The target was a type II toxin-antitoxin system RelE/ParE family toxin from Streptomyces.

Target sequence: MSMRIAYTPAADAELRSLSRERRKEFDRGMEALARSPYGSGSSPVKGERDRRDATIANIAFITYIVSEAVVTVTVVKAVRLP

Starting minibinder sequence: DVERILSLFKMVVDNADDFSKNFLKQAYNLGKKILKERGKKEFTKEQIKEFISILEKIKKKIEQ

A model of the two together, with the target as the first chain:
Amino acid sequence: MSMRIAYTPAADAELRSLSRERRKEFDRGMEALARSPYGSGSSPVKGERDRRDATIANIAFITYIVSEAVVTVTVVKAVRLP
Amino acid sequence: DVERILSLFKMVVDNADDFSKNFLKQAYNLGKKILKERGKKEFTKEQIKEFISILEKIKKKIEQ
Repeated sequence: MSMRIAYTPAADAELRSLSRERRKEFDRGMEALARSPYGSGSSPVKGERDRRDATIANIAFITYIVSEAVVTVTVVKAVRLP
Repeated sequence: DVERILSLFKMVVDNADDFSKNFLKQAYNLGKKILKERGKKEFTKEQIKEFISILEKIKKKIEQ
């Protein structure tokens, strides 16, 4: 079961500069995250179960919110890694 | 570029309380790897000193 992925405008802006190839790799990592949003590569922030961070495919660090009621992972912030 | 790398890691330090400790450990390890593999090729001596200082601050946040 895979959750829908949404991006805030701030996250979109940061990710816009990725090359086509790196964006595809990032998107594959996000699909894996959406299948297991609480998985071992994800960590809660300040003990909040549904407010989490993860590093995606060595391409970007993200913070995101899991909203089970609407089956959505919302990427709140993304930071491109060097 | 080097300035973007430094800006990224400074942002991590300045906002460390908004990140999980697991992320802080990953950032620290990534910074050490960048310094080892790219430091003398891409960074000036002053930038290396600045980067080391930033990484030590991240390490302290992990240890809190």

All structures and binding effects described here were computed, and none was measured.

The first step was R38->Y, in the binder's second helix. The starting design had no reliable placement on the target, so R38 had no assignable partner. The call for R38->Y was that predicted binding went down. The variant could not be placed reliably either, leaving no contacts to explain the drop, and the starting design remained the current lead.

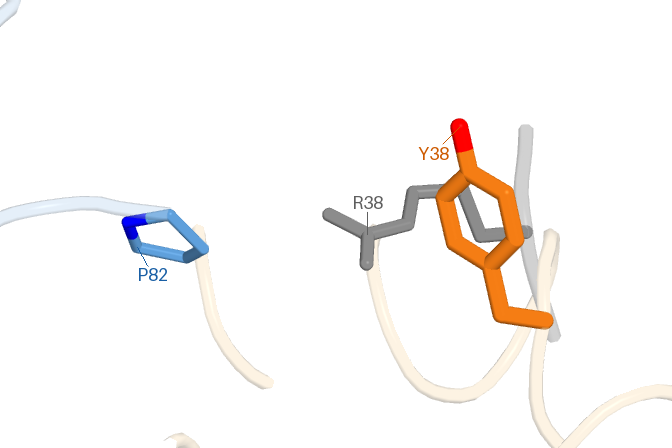
The R38->Y swap near target P82, with the old side chain in gray, the new one in orange and the target in blue. Each close-up shows one of several predicted models, with close polar atoms joined by dashes; the text goes by what most predictions agree on, which may be fewer bonds.

Next came R4->Q, in the binder's first helix, where the arginine's contacts were likewise unknown. The predicted outcome for binding was a decline. Glutamine kept the position polar while removing its positive charge, but with the binding mode still unsettled, the cause was unclear.

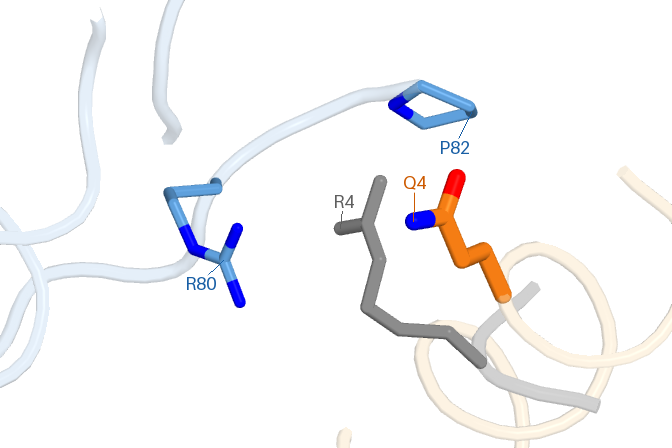
The binder's R4->Q swap, shown with target R80 and P82.

L30->P replaced a second-helix leucine with no established target contact. All told, this variant was predicted to bind more weakly. No dependable complex emerged. Proline lacks the backbone NH that helical hydrogen bonding needs, so it may have distorted the helix.

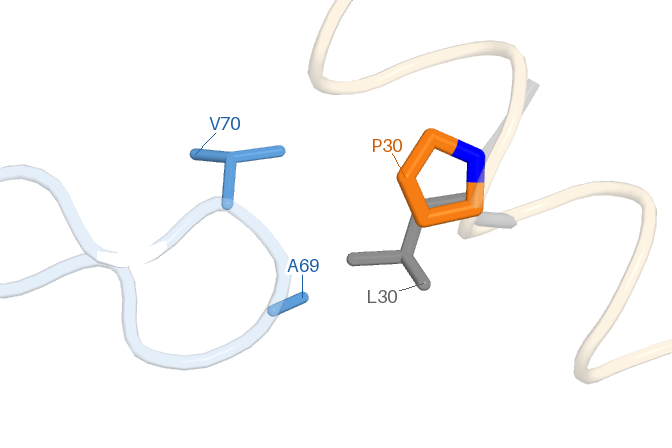
L30->P with target A69 and V70, the old binder overlaid on the new pose.

One turn further along, I34->T changed an isoleucine whose partners were also undefined. The call on predicted binding was flat. Threonine kept the branched shape in a smaller, more polar form, but the binder's position stayed uncertain and the swap was not kept.

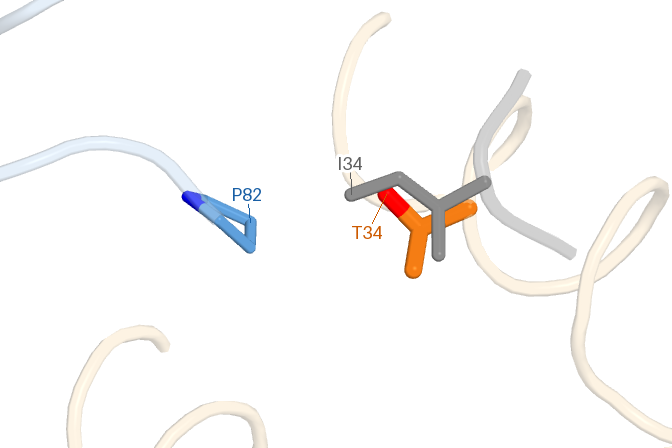
The I34->T swap beside target P82.

The binder then received D17->S, late in the first helix, where the aspartate could not be tied to any target residue. The computed outcome was essentially no change in binding. Removing this negative charge produced no convincing interface, and the current lead stood.

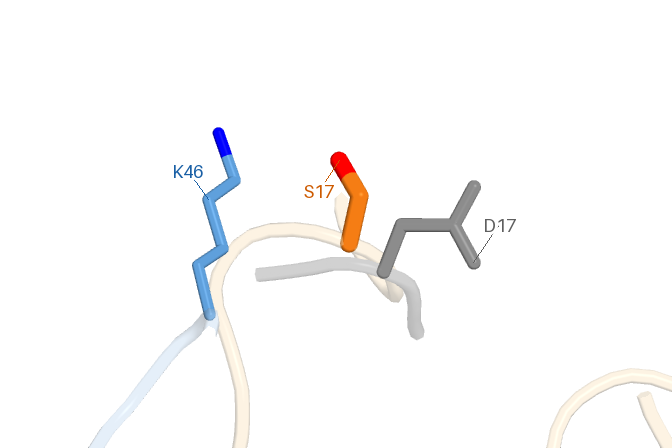
A close view of D17->S with target K46.

N22->T altered an asparagine early in the second helix, again without known partners. Overall, the variant was expected to bind about as well as the current lead. Exchanging one small polar side chain for another left the placement unresolved, and N22 stayed.

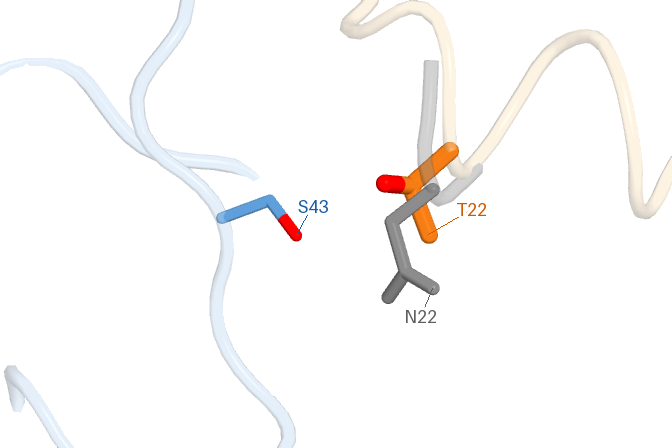
The N22->T swap alongside target S43.

R4->P/S20->Q paired a first-helix swap with one in the loop between the helices. Neither old residue had contacts that could be trusted. The call for the pair was that predicted binding fell. The complex remained ill defined. Proline could have disturbed the helix, or glutamine could have crowded the loop, but this step did not separate the two.

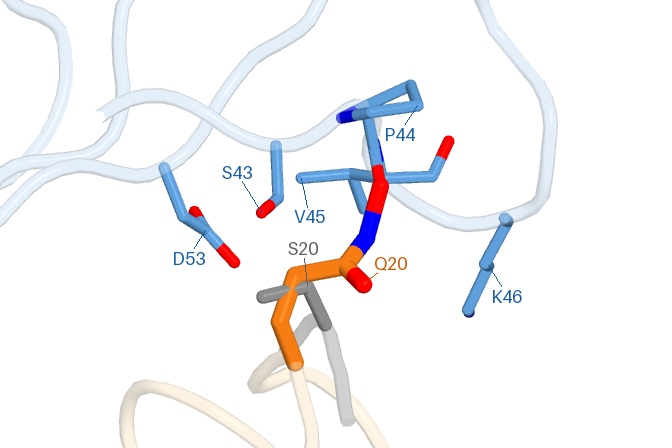
The S20->Q swap with target S43, P44, V45, K46 and D53.

R4->Y was also made on the starting design, where R4 had no defined partner. The predicted outcome for binding was a large improvement. The binder now took up a definite position, with Y4 lying against target R80 and hydrogen bonding to its backbone. Tyrosine offers a flat ring for packing and a hydroxyl for the backbone of a strand, a combination that arginine and glutamine lack and that probably helped anchor the helix. This variant became the current lead.

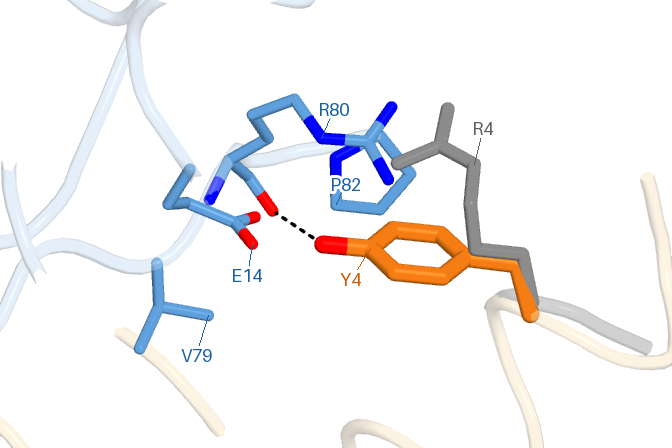
R4->Y among target E14, V79, R80 and P82.

I34->F changed a second-helix residue that, in the current lead, rested against P82, the target's C-terminal residue. All told, the variant was predicted to bind far more weakly. F34 still touched the proline, but binder L30 no longer did. The larger ring may have crowded the side chains gathered there, and I34 was retained.

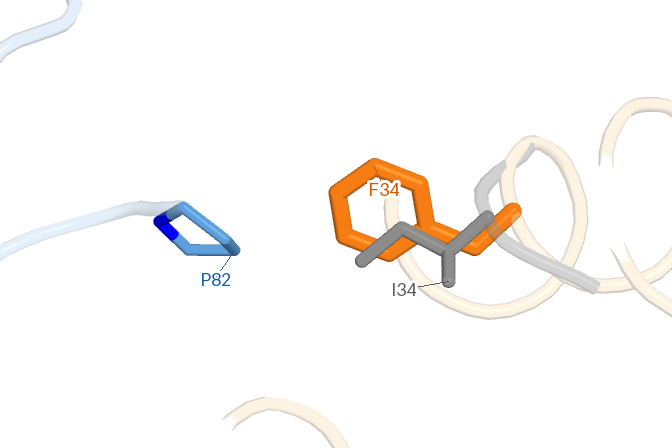
The I34->F swap next to target P82.

S20->Y replaced the loop serine, which hydrogen bonded to target D53 through both its backbone and its side chain. The call was that predicted binding went sharply down. The binder no longer had a reliable placement. Serine probably let the loop sit close to the aspartate, whereas tyrosine carries its hydroxyl at the far end of a bulky ring. The swap was dropped.

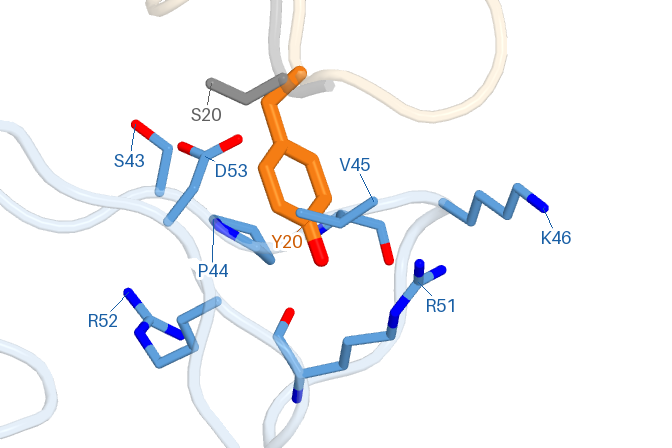
S20->Y overlaid on the earlier design's pose, with target S43 through K46 and R51 through D53.

The next swap was L8->F, at a first-helix leucine that contacted target V79 and P82. The modelled outcome for binding was an improvement. F8 kept those partners and reached target L81, while binder Y4 and F9 gained contact with P82. The broader ring seemed to cover this nonpolar stretch more fully and seat the helix against it. The swap joined the current lead.

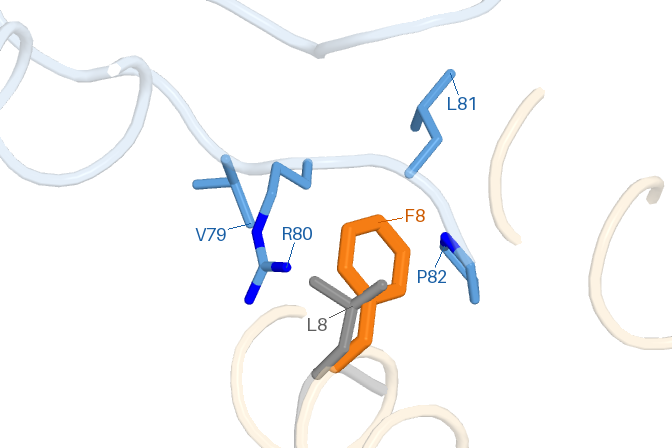
L8->F with target V79, R80, L81 and P82.

I5->T changed another first-helix residue, an isoleucine touching target P82. On balance, the variant was predicted to bind more strongly, and it became the current lead. T5 touched the same proline, so the contacts did not explain the gain. A smaller side chain may simply have fitted more easily.

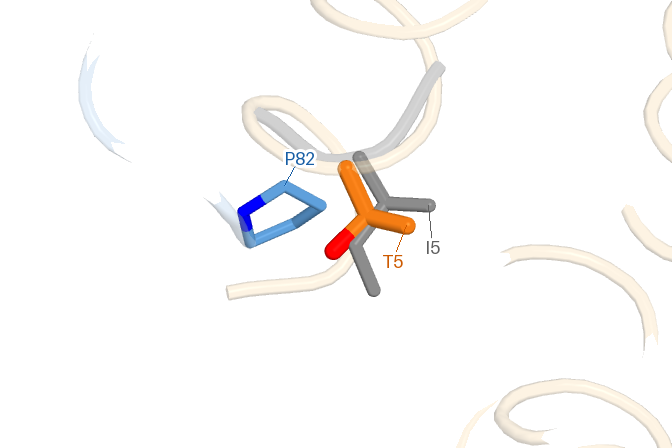
The I5->T swap, drawn with target P82.

L30->G removed a second-helix side chain that leaned on target P82. The call for L30->G was lower predicted binding. G30 made no lasting contact, binder I34 lost its packing against P82, and binder N22 lost its hydrogen bond to target S43. Losses on both sides of the swap suggested that flexible glycine had loosened or shifted the helix. The current lead was unchanged.

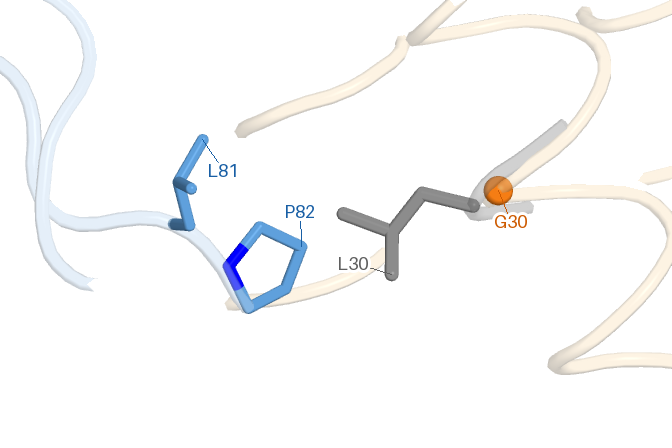
L30->G near target L81 and P82.

Y4->L/I34->L changed both helices. Y4 had hydrogen bonded to the backbone of target R80 and lain against R80 and P82, while I34 had touched P82. The predicted outcome for binding was a large decline. L34 still reached the proline, but L4 held no consistent contact with the target. Loss of the tyrosine anchor was a plausible cause, although the change of shape at position 34 could also have mattered. Neither swap was kept.

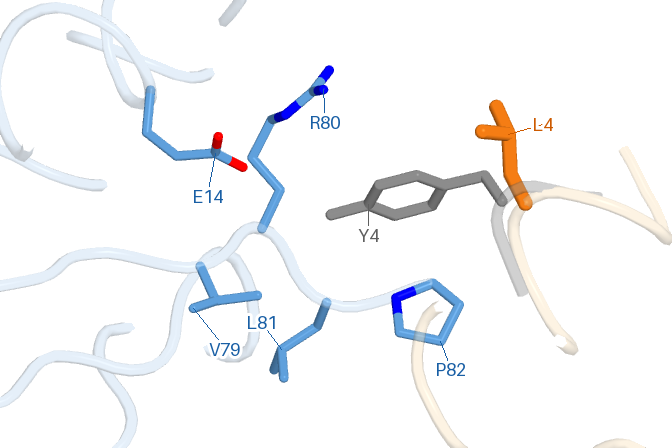
The Y4->L swap with target E14, V79, R80, L81 and P82.

F23->R/L30->R exchanged two nonpolar residues in the second helix, where F23 had touched target F61 and L30 had touched target P82. All told, the variant was predicted to bind more strongly, and it became the current lead. R23 formed a salt bridge with target D53, hydrogen bonded to S43 and the backbones of G41 and D53, and lay against D53, A54 and F61. R30 hydrogen bonded to target N58 and the backbone of P82 while resting on L81. Binder F8, Q26 and A27 also gained contact with target F61. Arginine probably suited this mixed surface because its long stem can pack while its charged tip reaches polar groups, though neither swap could be credited alone.

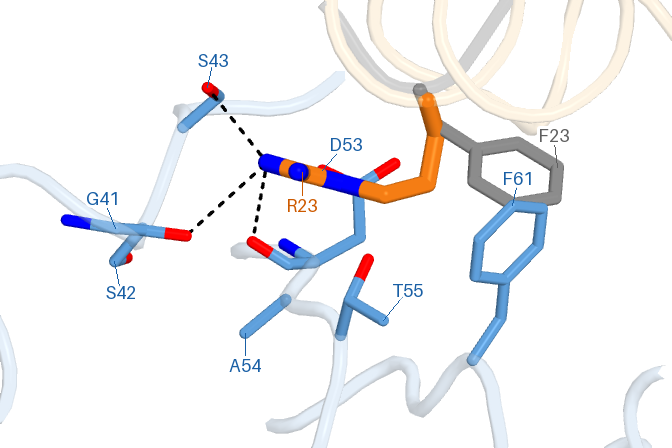
The F23->R swap among target G41, S42, S43, D53, A54, T55 and F61.

R23->K replaced the arginine that linked target G41, S43, D53, A54 and F61. The call was that predicted binding dropped steeply. K23 kept the D53 salt bridge and packed against target D53, A54, T55 and F61, and binder R30 gained packing with P82. However, the hydrogen bonds from position 23 to target G41, S43 and D53 were gone. Charge alone was apparently insufficient without arginine's flat guanidinium group, which donates hydrogen bonds across a wider span. R23 stayed.

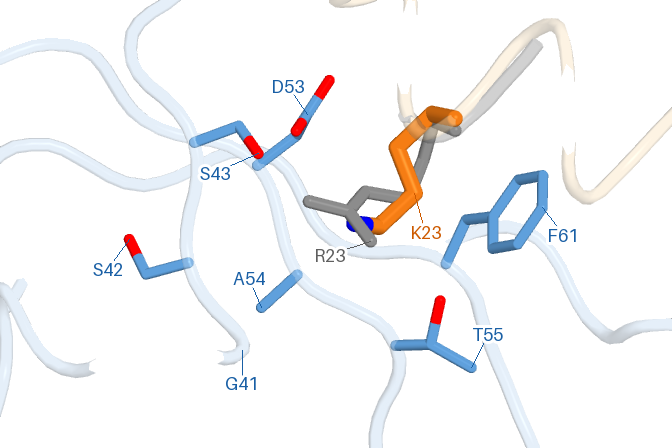
R23->K with target G41 through S43, D53 through T55, and F61.

R23->N put a short, neutral amide in place of that same arginine, with its D53 salt bridge and surrounding hydrogen bonds. The computed outcome for binding was a decline, and the swap was not kept. N23 hydrogen bonded to target D53, T55 and the backbone of A54, and touched D53 and F61. The salt bridge disappeared, as did the bond from binder N22 to target S43. Asparagine's own hydrogen bonds may have partly compensated, which would fit its smaller penalty relative to lysine.

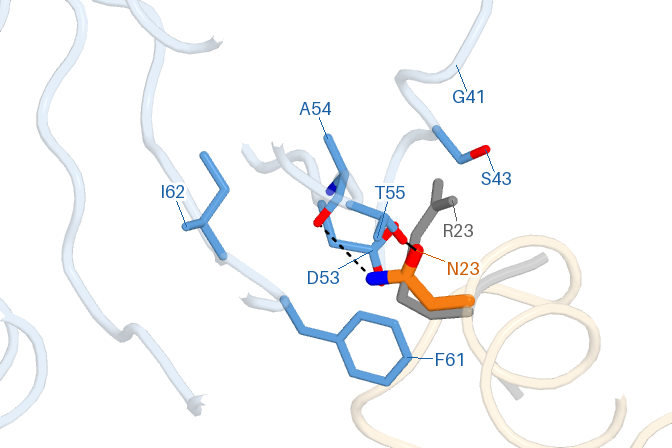
R23->N with target G41, S43, D53, A54, T55, F61 and I62.

The best design overall carried R4->Y/I5->T/L8->F/F23->R/L30->R. It had a confidently modelled interface and was predicted to bind far better than the starting design.

Final sequence: DVEYTLSFFKMVVDNADDFSKNRLKQAYNRGKKILKERGKKEFTKEQIKEFISILEKIKKKIEQ

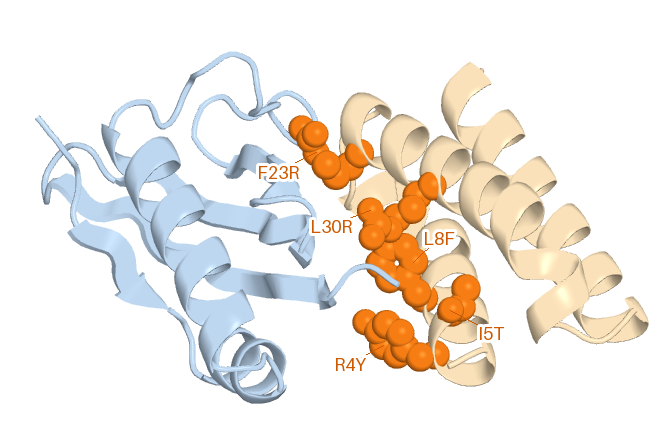
The whole final complex, with the target in pale blue, the binder in pale orange and the side chains that differ from the start as orange spheres.

The predictions favored a binder that engaged two neighboring parts of this target. The first was the C-terminal stretch from V79 to P82. There they favored tyrosine at binder position 4, to pack against target R80 and bond to its backbone, and phenylalanine at position 8, to span target V79, L81, P82 and nearby F61. Binder T5, F9 and I34 surrounded the proline, with threonine preferred over isoleucine at 5 and isoleucine over phenylalanine at 34.

The second was the more polar surface around target D53. There the predictions favored a small serine at binder position 20 and arginine at 23, which combined charge, packing and hydrogen bonds to the target backbone. Arginine at 30, introduced together with R23, connected target N58 to the C-terminal stretch. Binder D18, N22 and Q26 added polar contacts with target K46, S43 and T55, respectively. The changes to avoid, on these predictions, were bulky rings at 20 or 34, proline or glycine at 30, lysine or asparagine in place of R23, and probably any loss of the tyrosine at 4.